# Reading a minibinder interface on a PAAR domain protein

Our target is a PAAR domain-containing protein from Burkholderiaceae, possibly just one domain of it.

Here is its sequence: MKKAPIRYNDFSTHNGQDTGRVVTASSTLIIDNLAAALDGDFVDCPKHGRVQLVGGNDGYVENGRYLIVHRCKTTCGAEVLASTDEFEI

And here is our starting minibinder, 91 residues long: DKEEREKMVKAIKEILREGTKKGMSPREIIIELARRIAKKFGKYKDVKMTEDEIKSHAKLIKGNMSEKRIEIVARSLAFLLMKKLEEELAQ

This is the structural model for those sequences.
Amino acid sequence: MKKAPIRYNDFSTHNGQDTGRVVTASSTLIIDNLAAALDGDFVDCPKHGRVQLVGGNDGYVENGRYLIVHRCKTTCGAEVLASTDEFEI
Amino acid sequence: DKEEREKMVKAIKEILREGTKKGMSPREIIIELARRIAKKFGKYKDVKMTEDEIKSHAKLIKGNMSEKRIEIVARSLAFLLMKKLEEELAQ
């Protein structure tokens, strides 16, 4: 399974509806001039308001916060989709 | 500033190419890189990477990296190390 990082301004979705955006990205990992998101970074969901990203255990961690990758979830149940295509952890 | 950042990125890229060519482990490369960058750019400050930072950044290094990957990894390491140096100078 691809572990493409989620970056600032990537989309969130509830099965193709209620599309939101990643609005904070706290990682020092910079891919094509956009910072990657970590566990606890925020998504603005149009239905649920400002919610948090929940990271997996992909082995990349900064100060206790795991990297957010393609198809990770938000606390409101949305799925985030990576626009990072040619870089995987 | 921007010029110093680019100098650091260039230096990191050279260390990444050198270390992978010599067959150094990713962890060894990260530790040596932090030491050399701190010496060259940190004046009288040490740069300390936590075990988590070392492990995580080691995962970015592969034995056969494209130049695009080397650029991404080097810029990310430069961002981290510049941030750490700035924190040391503020104390």
């Amino acid at each position: 399974m691809k572990k493409a990082p989620i970056r600032y301004n990537d989309f969130s979705t509830h099965n193709g509806q209620d599309t939101g955006r990643v609005v904070t990205a706290s990682s020092t990992l910079i891919i094509d001039n956009l910072a990657a998101a970590l566990d606890g970074d925020f998504v603005d969901c149009p239905k649920h308001g400002r919610v948090q990203l929940v990271g997996g255990n992909d082995g990349y961690v900064e100060n206790g916060r795991y990297l957010i990758v393609h198809r990770c979830k938000t606390t409101c149940g949305a799925e985030v989709l990576a626009s990072t295509d040619e870089f995987e952890i | 500033d921007k010029e110093e950042r680019e100098k650091m990125v260039k230096a990191i890229k050279e260390i990444l190419r050198e270390g992978t060519k010599k067959g150094m482990s990713p962890r060894e490369i990260i530790i040596e890189l932090a030491r050399r960058i701190a010496k060259k750019f940190g004046k009288y400050k040490d740069v300390k990477m936590t075990e988590d930072e070392i492990k995580s950044h080691a995962k970015l290094i592969k034995g056969n990296m494209s130049e695009k990957r080397i650029e991404i990894v080097a810029r990310s390491l430069a961002f981290l190390l510049m941030k750490k140096l700035e924190e040391e100078l503020a104390q």

The site is a short target strand, Tyr60 to Glu62, with its flanking loops and two more loop stretches, Ser27 to Asp32 and Asp85 to Ile89. The binder's helix 3 lies along the strand, while helix 4 faces those two stretches.

Bear in mind that every structure and binding effect here is computed, and none comes from an experiment. We compare each candidate with the template, meaning the best design so far.

## 1. S76L

S76L versus the template: predicted to be far worse. The binder's Ser76, on helix 4, rests against target Leu29 and hydrogen-bonds to the Ile30 backbone. Leucine adds bulk and removes the hydroxyl, and either could explain why no reliable complex emerges.

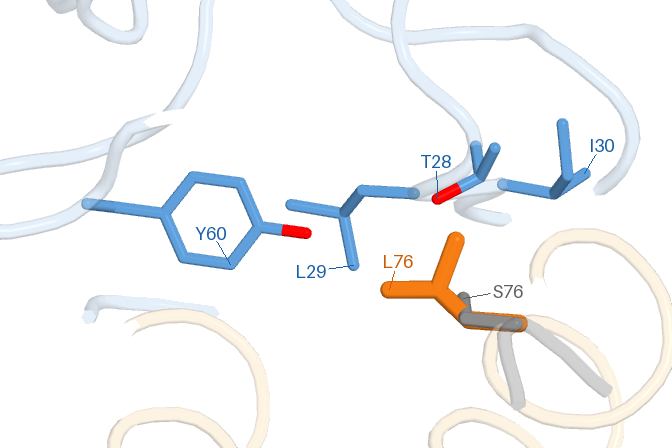
S76L laid onto the template's pose, with the old side chain gray, the new one orange, and target Thr28, Leu29, Ile30 and Tyr60 blue. Dashes in these pictures mark polar contacts in a single prediction; the discussion ignores those that don't recur across predictions.

## 2. S56N

S56N is likely a setback, the prediction says. At this helix 3 position, both serine and asparagine touch target Tyr60 and hydrogen-bond to the Val61 backbone. Binder Lys68 even gains a salt bridge and a backbone hydrogen bond with target Asp85, so the contacts don't explain the loss.

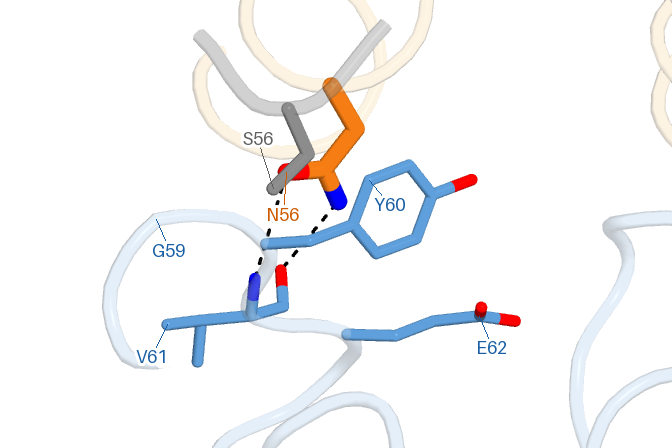
S56N beside target Gly59, Tyr60, Val61 and Glu62.

## 3. S76I

The predicted affinity of the S76I variant comes out far behind the template's. Isoleucine cannot make serine's hydrogen bond to target Ile30, and the binder's placement becomes uncertain. A branched side chain may crowd this loop.

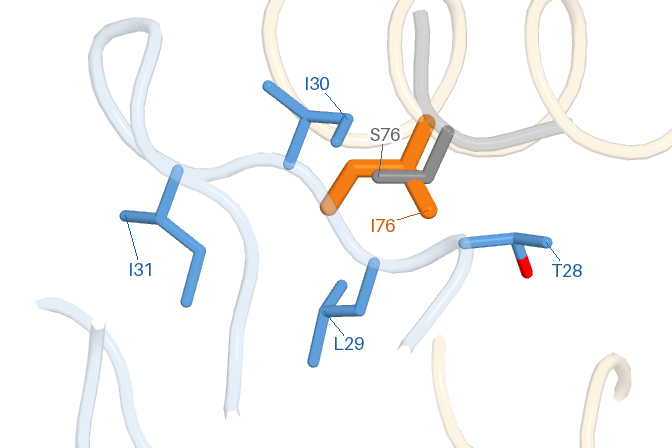
S76I laid onto the template's pose, near target Thr28, Leu29, Ile30 and Ile31.

## 4. E53L, S56D, I72L and F79K

Our model suggests that E53L, S56D, I72L and F79K together greatly hinder recognition of the target. In the template, Glu53 grazes target Asn63, Ser56 bonds to the strand, Ile72 meets target Ile31 and Phe87, and Phe79 covers target Thr28 and Ile30. New charges at contact positions 56 and 79 may be costly, but with four mutations and no dependable structure, we can't assign blame.

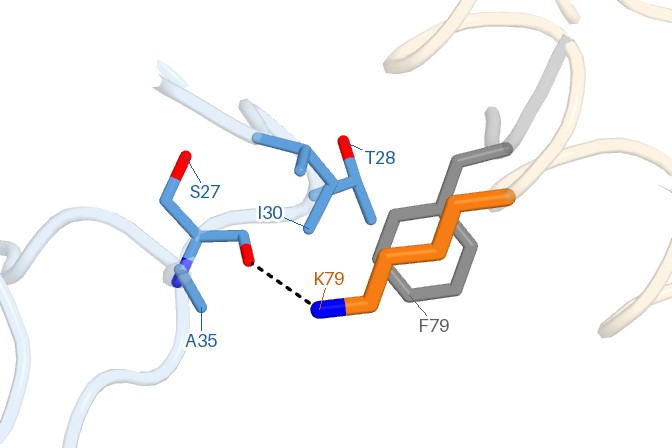
F79K with target Ser27, Thr28, Ile30 and Ala35.

## 5. S76M

The predicted consequence of S76M is greatly weakened binding. Methionine has no hydroxyl to offer the target's Ile30 backbone, and the binder finds no convincing position. Flexibility apparently doesn't make up for size here.

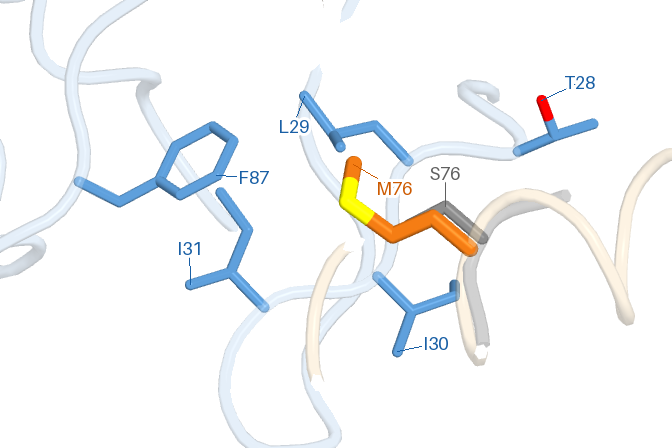
S76M laid onto the template's pose, with target Thr28 to Ile31 and Phe87.

## 6. I72Y

I72Y against the template: computed to be worse. The binder's Ile72 sits against target Ile31 and Phe87, a natural hydrophobic match. Tyrosine may be too large or too polar for that patch, though we have no trustworthy complex to check.

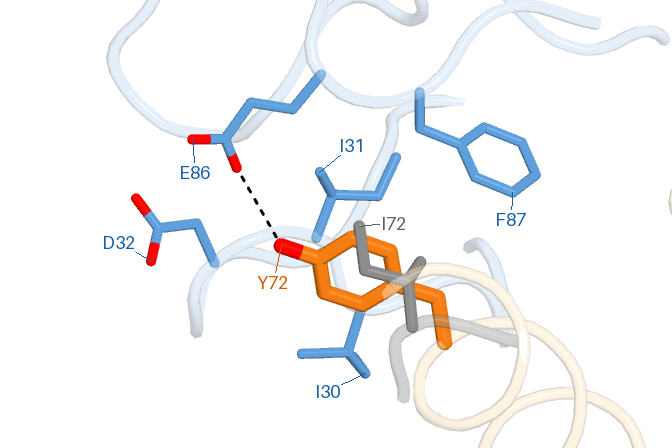
I72Y among target Ile30, Ile31, Asp32, Glu86 and Phe87.

## 7. R69F

R69F is expected to be a large setback. The binder's Arg69, on helix 4, lies against target Phe87 and hydrogen-bonds to the target's Glu88 backbone. Phenylalanine could supply packing but cannot donate that bond, which may be why its complex is uncertain.

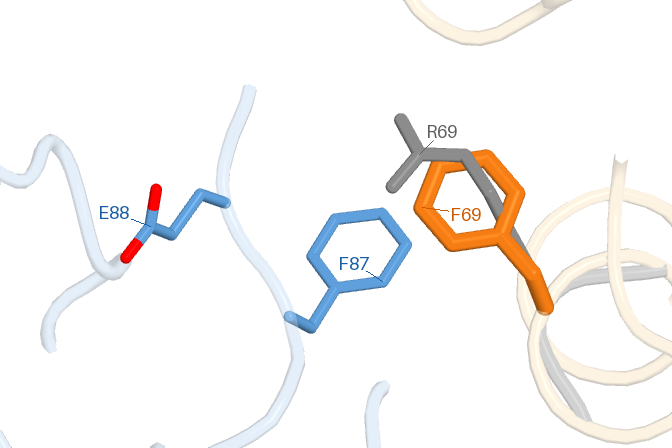
R69F laid onto the template's pose, beside target Phe87 and Glu88.

## 8. S76R

Set against the template, the S76R variant falls far behind in modelled affinity. Arginine can donate hydrogen bonds, as serine does to target Ile30, yet no clear binding arrangement appears. Polarity alone seems insufficient, and the side chain probably has to be short.

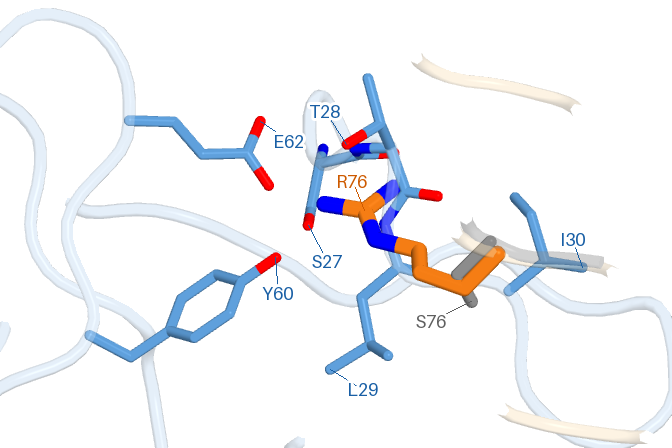
S76R laid onto the template's pose, with target Ser27 to Ile30, Tyr60 and Glu62.

## 9. K68N

Our model suggests that K68N severely hinders recognition. The binder's Lys68, on helix 4, only brushes target Asp32 and Glu86, yet with asparagine the binder cannot be reliably placed. Both neighbours are acidic, so the positive charge may matter more than the light contact implies.

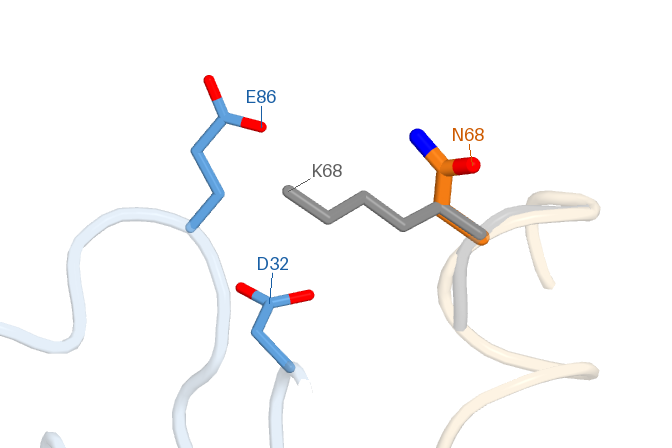
K68N laid onto the template's pose, near target Asp32 and Glu86.

## 10. S76Y

The computed consequence of S76Y is much weaker binding. Tyrosine keeps a hydroxyl, but at the far end of a ring, presumably too distant to take over serine's bond to target Ile30. Again we get no dependable complex.

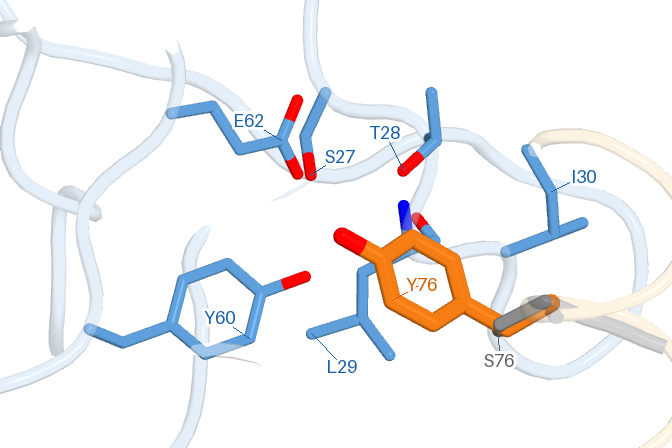
S76Y laid onto the template's pose, with target Ser27 to Ile30, Tyr60 and Glu62.

## 11. L80V

L80V versus the template: predicted to be far better. On helix 4, Leu80 leans on target Thr28, whereas the shorter valine makes no steady contact.

Now look elsewhere. Binder Lys68 gains a salt bridge to target Asp32, and binder Val73 reaches target Phe87. Binder Ser76 trades its contacts with target Leu29 and Ile30 for a hydrogen bond to Thr28, and binder Phe79 also leaves Ile30. Perhaps the smaller side chain lets the helix settle differently. We carry L80V forward.

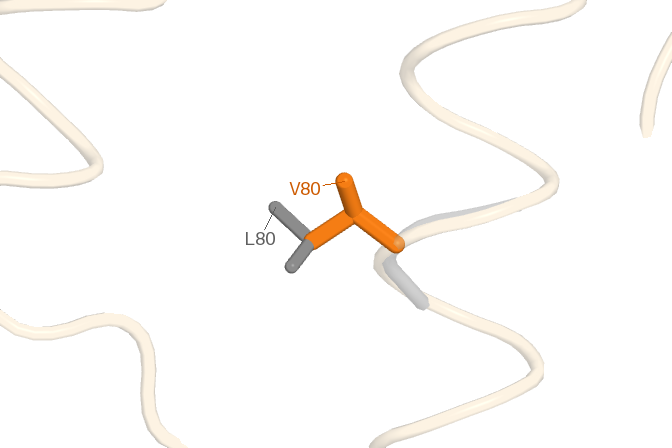
L80V with the old binder laid onto the new pose, and no target residue close enough to draw.

## 12. K68G

K68G is likely a major setback, according to the model. In our new template, Lys68 forms salt bridges with target Asp32 and Glu86. Glycine removes the charge and may also loosen the helix, and the binder's position is left unresolved.

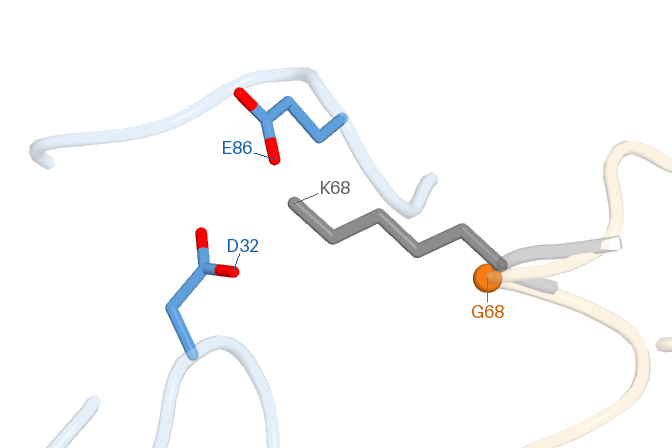
K68G laid onto the template's pose, near target Asp32 and Glu86.

## 13. R69T

The predicted affinity of the R69T variant trails the template's by a wide margin. Threonine still touches target Phe87 but lacks arginine's hydrogen bond to the target's Glu88 backbone. New contacts elsewhere, including a salt bridge from binder Lys59 to target Asp58, don't compensate. Taken with R69F, this suggests that arginine's reach, bond or charge matters.

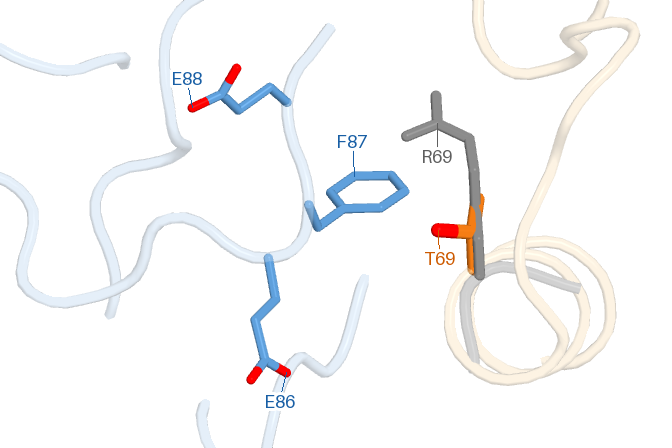
R69T beside target Glu86, Phe87 and Glu88.

## 14. D52E

Our model suggests that D52E enhances recognition of the target. On helix 3, Asp52 has no steady contact in this template, while glutamate just reaches target Val61. The charge is unchanged, so extra length may help, although so faint a contact explains little. D52E joins L80V in the template.

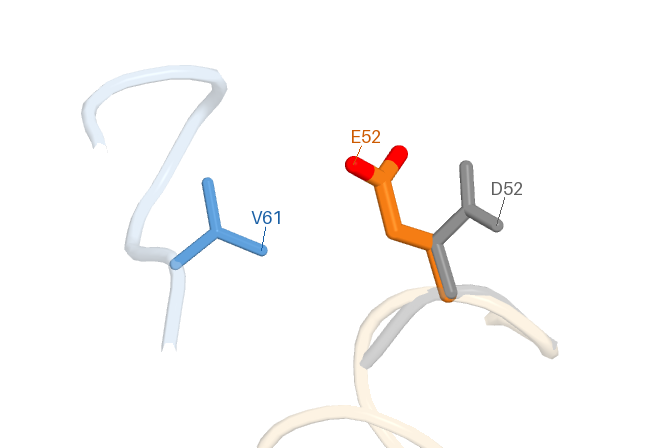
D52E next to target Val61.

## 15. V73L

The expected consequence of V73L is roughly preserved binding. Either side chain on helix 4 rests on target Phe87. Binder Glu52 gains hydrogen bonds to the target backbone at Asn63 and Gly64, and binder Ser56 meets target Tyr60, yet these bring no clear advantage. The template stays.

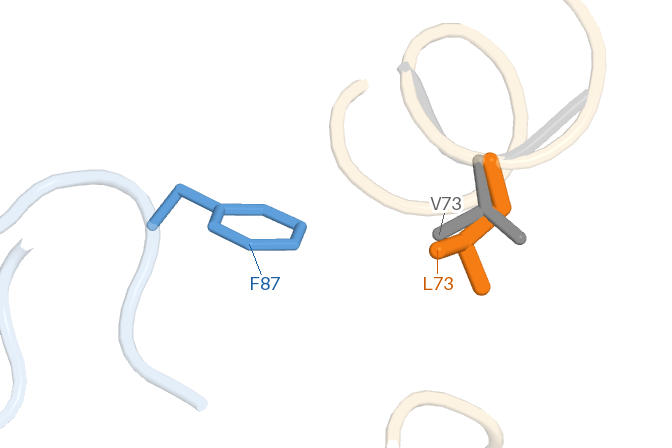
V73L next to target Phe87.

## 16. S56N

S56N against the current template: modelled as far worse. Asparagine keeps the bond to target Val61 and adds contact with Tyr60, while binder Lys68 bonds to the target's Asp85 backbone. However, binder Lys59 lets go of target Gly59, and binder Leu60 loses target Leu29. The larger side chain may nudge helix 3 out of place.

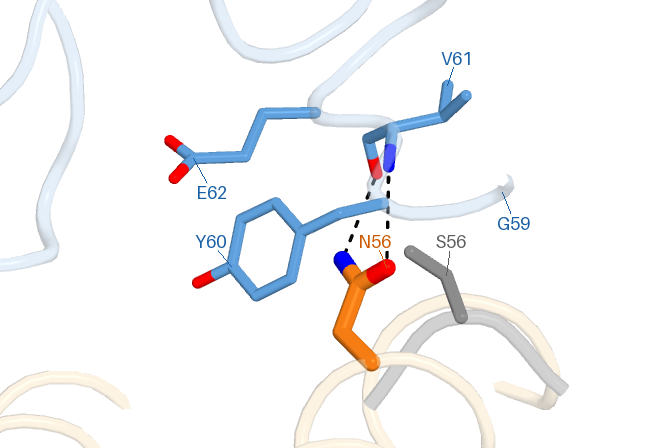
S56N with target Gly59, Tyr60, Val61 and Glu62.

## 17. E52F, L60I, S76F and F79N

Together, E52F, L60I, S76F and F79N are predicted to be a large setback. Binder Phe52 lies against target Val61, binder Ile60 keeps target Tyr60 but loses Leu29, and binder Asn79 still touches target Thr28. Binder Phe76 spreads over target Thr28, Leu29, Tyr60 and Glu62, without serine's hydrogen bond to Thr28. The result fits our earlier mutations at 76, but we can't single one out.

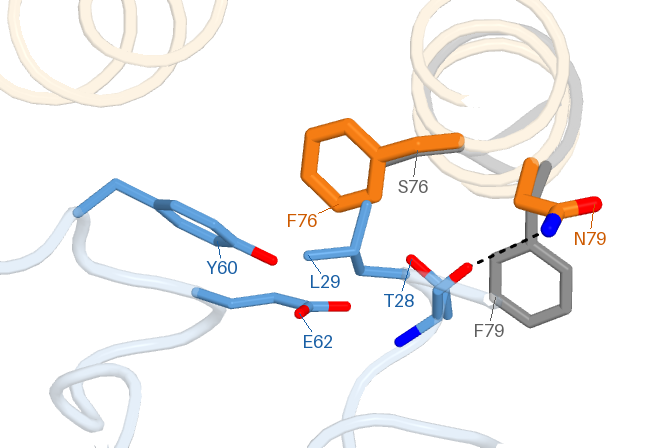
S76F and F79N with target Thr28, Leu29, Tyr60 and Glu62.

## 18. K55E, V73L, V80L and E88L

With K55E, V73L, V80L and E88L, predicted affinity comes out ahead of the template's. Binder positions 55 and 88 make no steady target contact before or after. Binder Leu73 stays on target Phe87, and the restored Leu80 rests on target Thr28, which valine only grazed.

Binder Glu52 now meets target Glu62 and Asn63, bonding to the latter's backbone. Meanwhile, binder Lys59 loses its hydrogen bond to target Gly59, Leu60 its contact with target Leu29, and Lys68 its salt bridge to target Glu86. V73L alone was neutral, and valine previously beat leucine at 80, so the credit belongs to the combination. We keep all four.

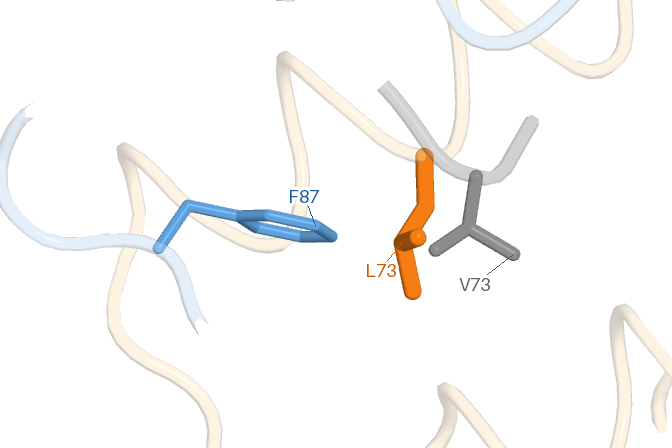
V73L beside target Phe87.

## What this target wants

Candidate 18 is our best design, predicted to bind far better than the start, with a confidently modelled interface. Its net mutations are D52E, K55E, V73L and E88L.

Here is its sequence: DKEEREKMVKAIKEILREGTKKGMSPREIIIELARRIAKKFGKYKDVKMTEEEIESHAKLIKGNMSEKRIEILARSLAFLLMKKLEELLAQ

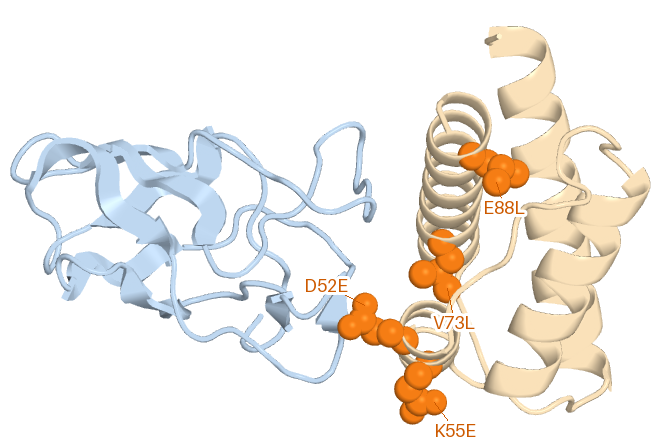
The whole final complex, with the target pale blue, the binder pale orange, and side chains that differ from the start as orange spheres.

So what do the predictions favor? On the binder's helix 4, they favor a small serine at 76, bonding to the target's Thr28 to Ile30 loop. They favor lysine at 68 among target Asp32, Asp85 and Glu86, and arginine at 69, reaching over target Phe87 to the Glu88 backbone. Nonpolar side chains complete that face: Ile72 and either valine or leucine at 73 against target Phe87, and Phe79 against target Thr28 and Ile30. The choice between valine and leucine at 80 may depend on context.

On helix 3, they favor glutamate at 52, reaching the target backbone at Asn63 and Gly64, and serine at 56, bonding to target Val61. Binder His57 and Leu60 lie against target Tyr60, though neither is tested alone.

They advise against bulk at 76, asparagine at 56, tyrosine at 72, and giving up the long, positive side chains at 68 and 69.